Mutations in a nanobody designed against a bacterial mutarotase

The starting design is a 117-residue nanobody with no reliably predicted way of sitting on its target, a bacterial mutarotase. All structures and outcomes here are computed predictions, untested by experiment.

Target: MDLDGIYDGLYNGSVRKISNSCYTIDDLINSPNDTRRGISLIFRPSSSVRKEISRFLDTLQQLDPNQYYYPESDMHVTILSIVSCYPEFNVASIHIPAYINLLQKAISDAKGFTLHFRGITASPSCVMIRGFPENNTLNDLRNNLRSIFKMSSLEHSIDKRYELQTAHSTVLRFRDRISDISRFLEILESYKDFYFGSCTVDSLEFVVNDWYLRKRNTEKLFSFSLPPGGDQLIE

Starting nanobody: QLQLVESGGGLVQAGGSMRLSCAASGFSTKAQMGWHRQAPGKQRELVAKIHRVITFYDDSVKGRFTISRDNTKNTVYLQMNSLKVEDTAVYYCAAEKWSNTRVYDYWGQGTQVTVSS

A model of the two together, with the target as the first chain:
Amino acid sequence: MDLDGIYDGLYNGSVRKISNSCYTIDDLINSPNDTRRGISLIFRPSSSVRKEISRFLDTLQQLDPNQYYYPESDMHVTILSIVSCYPEFNVASIHIPAYINLLQKAISDAKGFTLHFRGITASPSCVMIRGFPENNTLNDLRNNLRSIFKMSSLEHSIDKRYELQTAHSTVLRFRDRISDISRFLEILESYKDFYFGSCTVDSLEFVVNDWYLRKRNTEKLFSFSLPPGGDQLIE
Amino acid sequence: QLQLVESGGGLVQAGGSMRLSCAASGFSTKAQMGWHRQAPGKQRELVAKIHRVITFYDDSVKGRFTISRDNTKNTVYLQMNSLKVEDTAVYYCAAEKWSNTRVYDYWGQGTQVTVSS
């Protein structure tokens, strides 16, 4: 599947819904009673990429200040959601070392790789930065993780909601009515192919997280280092 | 052929102005383009970027430098006003192009800007 085509399909479908006022407002994002927790494997973009993203978000925030704009500390790319967040999840009830052992096994052959952040996409509920892995490492890693967890007896919900195919970072969630839809969409279109920069993905975090992966509600359980990879002629 | 050719550098007194040009043969007029600079003994740093009509500036040049693009000539400009000795550097034009999942960075040869006190 062409990753550009996936992102374009999401973007075009979402712009149509937003232009018709058919977007979804997240009523839970400010709720003190949101207790949903789960476990994920994530990557955090570099400081330079996060700063470029923040500049884009500042442009939107000047137009529409009431939406939820991700702070730099919370920006992330989900490698895989291992247990999707739900209210009764309790990290004390799971065997963390068993998860770490499976993760180490699935990750052991992966090398560091470059992830490019260029353009934006959207859903009816959020705005996302498009991520493009420079090679097949992310796809191979995800397939290894899917296989090892589905063969295990450990709790997981991998692919039960959807099969994650992208390397995106959610950076805005709709918290309120969009005040000027035409101007909002115009700004999105102007950034559609803007290059935010690249990162070397050389460290992955295994975390307990809330639905939004807020830093204050996210606990790092383990970090996995990926050894250096080289550029390859694979395109 | 994809090619970036800078021009317009030289010697200027502090407080003066200078305009750099970058002819961008073979690049889309929607391509993200920028100016970087490298002073002796320092790392190359971003000065300004332009993508479509959106511009970004390093804080050290904001309000003094203006990046612009002439789509009919496929040329990117850097208008530098109120020049300081600290602006002395080799200035490089840069462009990005995508092919599938790979980004290729293209660089010009650079043009020297020297600001004398």

Residues are numbered sequentially along each chain, not by an antibody scheme. Every mutation is in the nanobody, and each mutant is compared with the parent, the best design so far.

1. Q: F56I changes a CDR2 phenylalanine whose contacts are uncertain. Does this mutant hold the target more tightly? A: Seemingly yes, by a large predicted margin, and it becomes the parent. I56 rests against target R55 and F194. The smaller side chain may fit where the ring cannot.

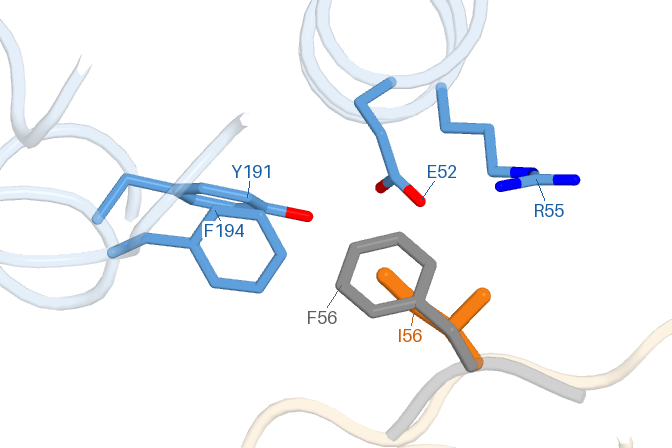
F56I, with the old side chain gray, the new one orange, and target E52, R55, Y191 and F194 blue. In every panel, a dashed line is a polar contact in that particular model; the discussion ignores those that don't recur across predictions.

2. Q: R52 in CDR2 forms a salt bridge with target D193. Is R52L likely to hurt the interaction? A: Yes, predicted binding suffers badly, and the parent stays. L52 only grazes target S190, and the lost charge pairing is the likely cause.

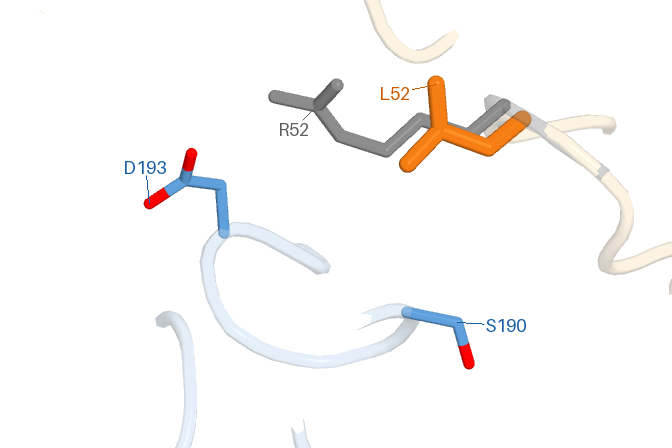
R52L beside target S190 and D193.

3. Q: T101 in CDR3 lies against target F132. Would T101N count as affinity maturation? A: Yes, predicted affinity rises, and N101 is carried forward. It still touches F132, while binder R102 replaces V103 against target H116. These contacts do not clearly explain the gain.

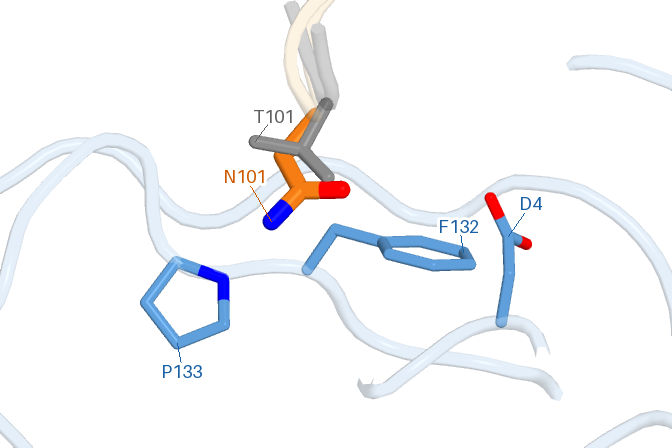
T101N with target D4, F132 and P133.

4. Q: K49 in CDR2 forms a salt bridge with target E52, and binder N101 touches target F132. Do K49R and N101V together tighten the hold? A: Seemingly not; the modelled grip loosens sharply. R49 keeps the bridge and hydrogen-bonds to the backbone of target Y195, while V101 touches target F132 and E134. Target H116 loses binder W98 and R102 and regains V103. That rearrangement may be costly, but neither mutation can be blamed alone.

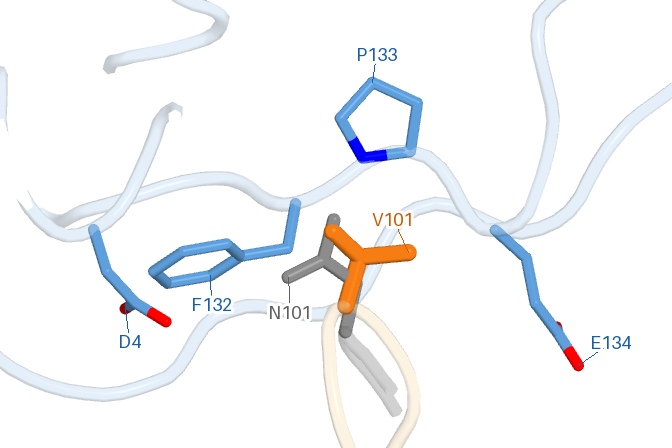
N101V with target D4, F132, P133 and E134.

5. Q: V103 in CDR3 leans on target Y195. Should we expect V103A to hurt? A: No, predicted binding stays about the same, and the parent keeps valine. Alanine still reaches Y195, suggesting that a small side chain suffices.

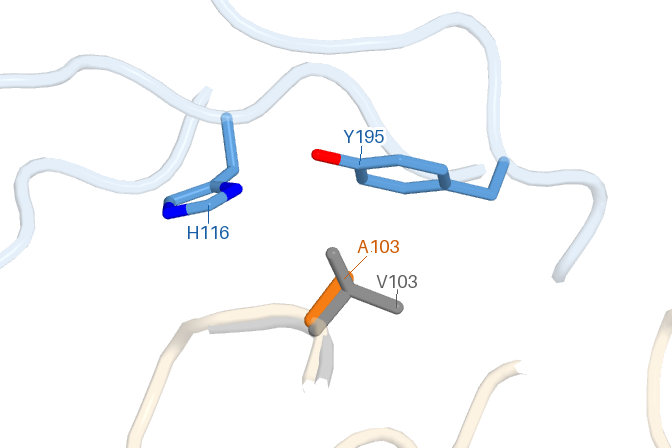
V103A beside target H116 and Y195.

6. Q: Would V103W, enlarging that same valine against target Y195, mature affinity? A: No, it erodes predicted affinity. W103 keeps the Y195 contact, but binder R102 leaves target H116. The bulky ring may disturb the neighbouring part of CDR3.

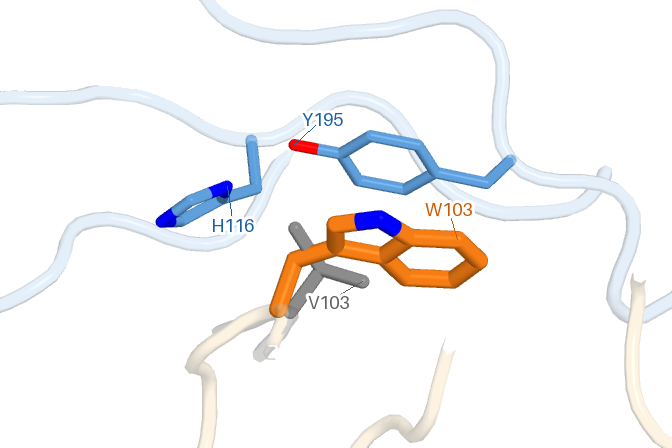
V103W beside target H116 and Y195.

7. Q: I54 in CDR2 nestles among target S190, Y191 and F194. Does the I54F mutant hold on more tightly? A: Seemingly not; its predicted grip is far weaker. The nanobody can no longer be placed reliably, perhaps because a rigid ring fits this patch poorly.

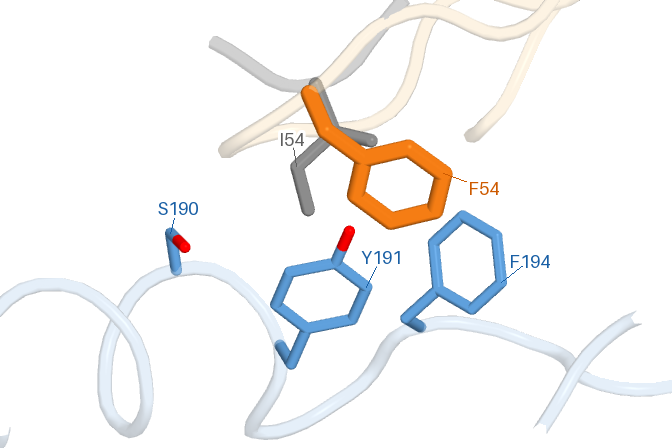
I54F laid onto the parent's pose, with target S190, Y191 and F194.

8. Q: Binder I56 touches target R55 and F194. Is I56P likely to do harm? A: Yes, the predicted harm is large. P56 keeps F194 but loses R55. Proline also restricts the backbone and lacks an amide hydrogen, which may distort CDR2.

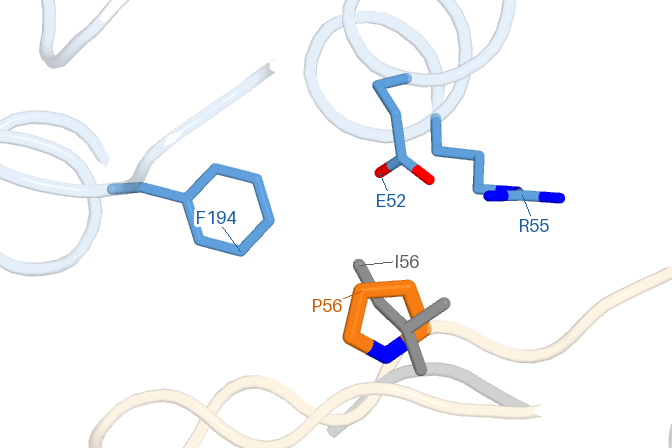
I56P with target E52, R55 and F194.

9. Q: H51 in CDR2 hydrogen-bonds to target D193 and lies against it and F194, while D105 in CDR3 has no lasting target contact. Would H51Q with D105T mature affinity? A: Yes, computed affinity improves, and both enter the parent. Q51 keeps F194 and hydrogen-bonds to the target backbone at D193 and Y195; T105 finds no steady partner. Binder Q32 and I56 lose their packing against target F194, as binder R52 does against target S190. The backbone bonds plausibly outweigh these losses, though neither mutation is tested alone.

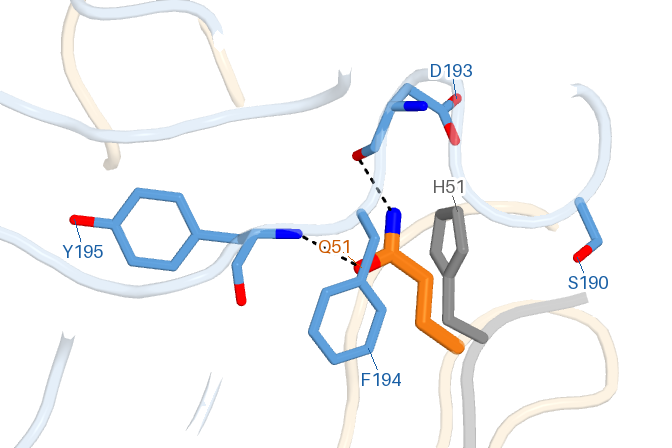
H51Q with target S190, D193, F194 and Y195.

10. Q: Binder R52 still pairs with target D193 in this parent. Does R52L tighten the hold here? A: Seemingly not; the predicted grip loosens. Again L52 merely brushes target S190, so the salt bridge appears to matter in both backgrounds.

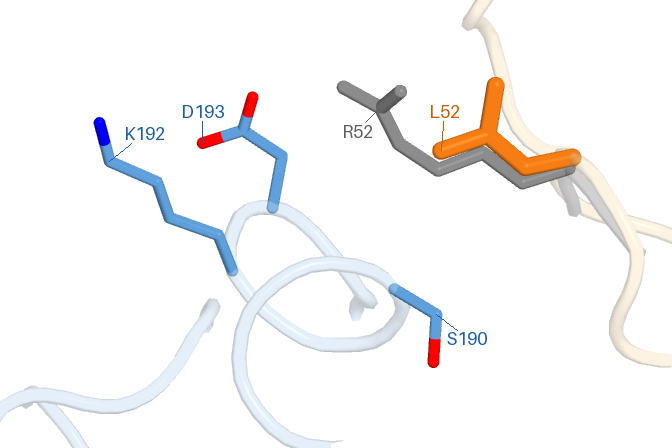
R52L with target S190, K192 and D193.

11. Q: E96 in CDR3 sits against target Y195. Is E96L likely to hurt? A: No, it is predicted to help, and this mutant becomes the parent. L96 keeps that contact, binder I56 regains target F194, and binder V103 replaces R102 at target H116. A nonpolar leucine probably suits the tyrosine ring better than a charged glutamate does.

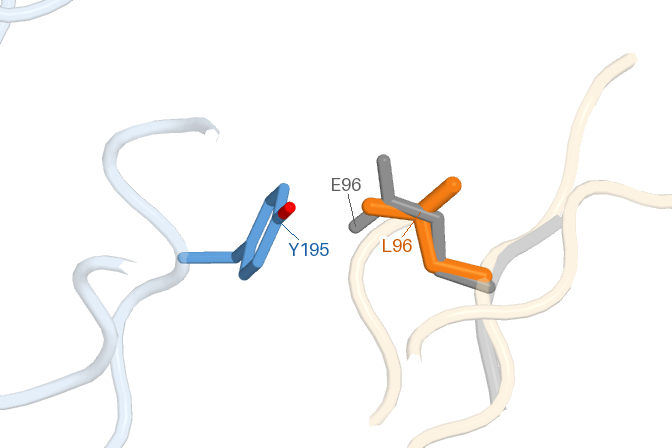
E96L beside target Y195.

12. Q: Binder I56 contacts target R55 and F194. Would I56N be an affinity-maturing change? A: No, predicted affinity stays flat, and isoleucine remains. N56 trades those contacts for a hydrogen bond to target E52, which may compensate for the lost packing.

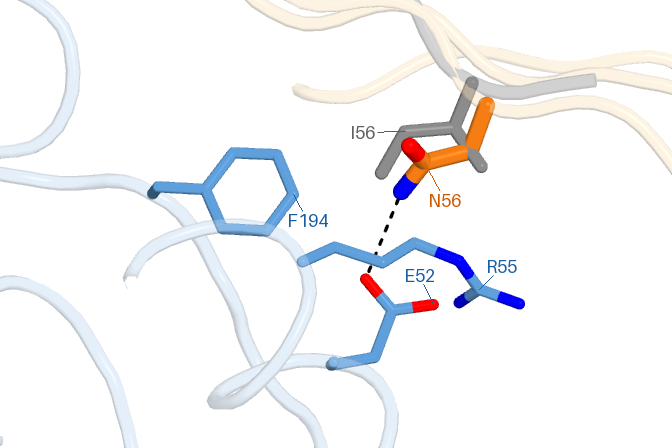
I56N with target E52, R55 and F194.

13. Q: W98 in CDR3 spans target H116, R118 and F132. Does the W98P mutant grip more firmly? A: Seemingly not; its modelled hold weakens. P98 scarcely reaches R118, binder N101 shifts from target F132 to E134, and binder I54 loses target S190. Proline probably cannot cover the surface that tryptophan does.

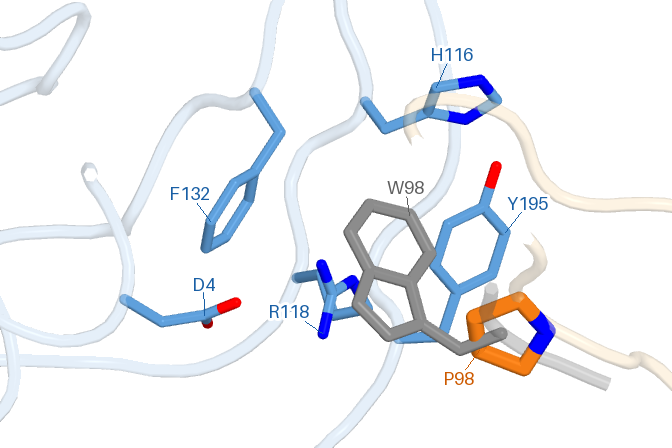
W98P with target H116, R118 and F132.

14. Q: Binder N101 rests on target F132. Might N101H damage the interaction? A: No, binding is expected to stay much the same, and asparagine is retained. H101 keeps F132, reaches target L3 and D4, and hydrogen-bonds to D4, while binder I54 loses target S190. Added contacts need not bring a net gain.

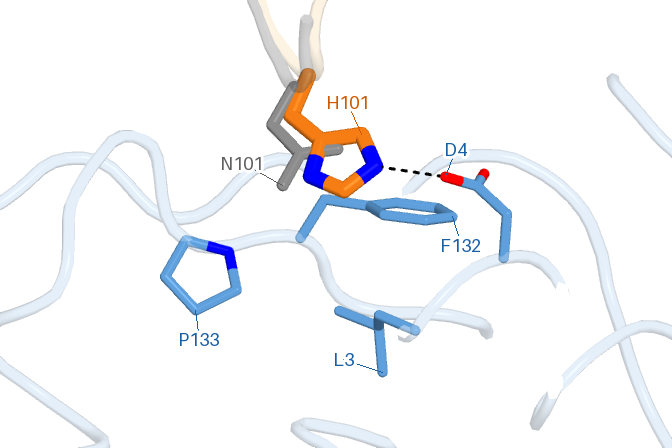
N101H with target L3, D4, F132 and P133.

15. Q: W98Y puts a different aromatic residue where tryptophan meets target H116, R118 and F132. Does it mature affinity? A: No, predicted affinity falls. Y98 touches target R118 and Y195 but misses H116 and F132, and binder N101 moves from target F132 to E134. A single ring seems too small to bridge this patch.

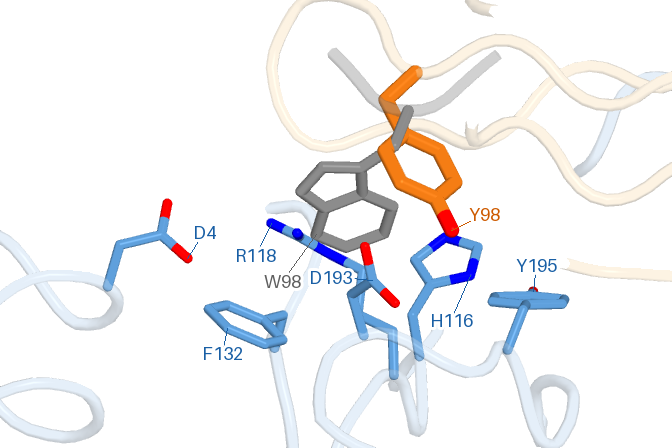
W98Y with target H116, R118, F132 and Y195.

16. Q: Binder W98 covers target H116, R118 and F132, and R102 in CDR3 lies against target E134 in a salt bridge. Do W98F and R102S strengthen the hold? A: Seemingly not; the predicted grip loosens greatly. F98 keeps R118 and F132 but loses H116, S102 touches E134 without the charge pairing, and binder I54 loses target S190. Both mutations may contribute, in unknown shares.

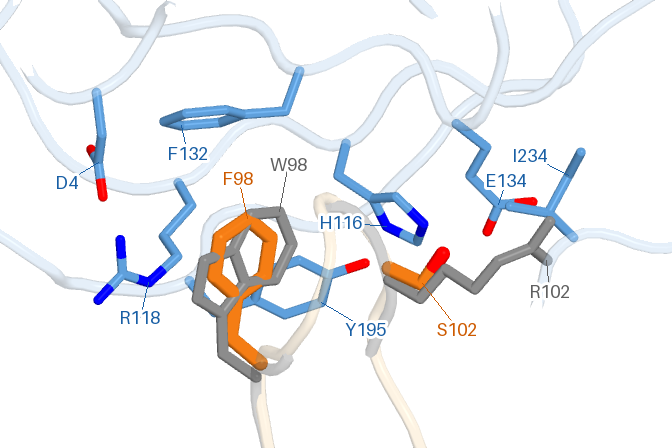
W98F and R102S with target H116, R118, F132 and E134.

17. Q: Binder I54 meets target S190, Y191 and F194, and binder V103 meets target H116 and Y195. Are I54W and V103S together likely to hurt? A: Yes, predicted binding drops steeply. W54 keeps its partners, adds target T59 and hydrogen-bonds to S190, while S103 retains only Y195. Binder W98 gains target Y195 and binder R102 gains target H116, but binder I56 loses target F194. Crowding at position 54 would agree with I54F, although V103S may share the blame.

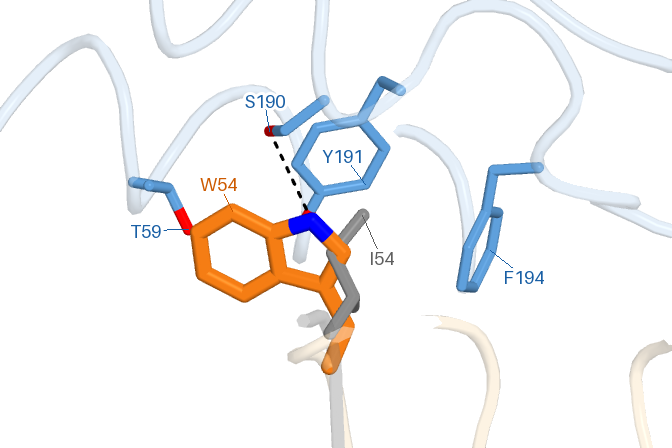
I54W with target T59, S190, Y191 and F194.

The best design overall is mutant 11, which carries H51Q, F56I, E96L, T101N and D105T. It has a confidently modelled interface and is predicted to bind far better than the start.

Final nanobody: QLQLVESGGGLVQAGGSMRLSCAASGFSTKAQMGWHRQAPGKQRELVAKIQRVITIYDDSVKGRFTISRDNTKNTVYLQMNSLKVEDTAVYYCAALKWSNNRVYTYWGQGTQVTVSS

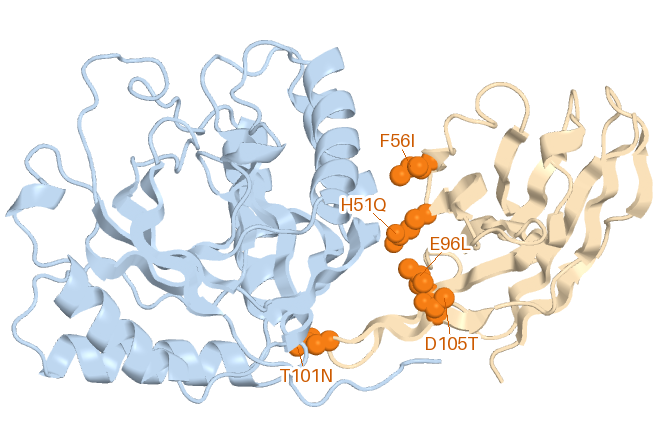
The final complex, with the target pale blue, the nanobody pale orange, and side chains that differ from the start as orange spheres.

What, then, does this target want from a binder? The predictions favor a mix of polar and nonpolar contacts around target D193, F194 and Y195. Binder Q32 in CDR1 and Q51 hydrogen-bond to the backbone there, while the aliphatic I54, I56, L96 and V103 lie against the aromatic side chains. Positive charges at binder K49, R52 and R102 pair with target E52, D193 and E134 respectively, though only R52 is tested alone. On the patch formed by target H116, R118 and F132, the predictions favor a broad tryptophan at binder position 98, with asparagine or histidine at 101.

Binder position 56 tolerates asparagine as well as isoleucine, and 103 accepts alanine as well as valine. The predictions argue against aromatic bulk at 54, 56 or 103, proline at 56 or 98, a smaller ring at 98, and giving up the charge at 52.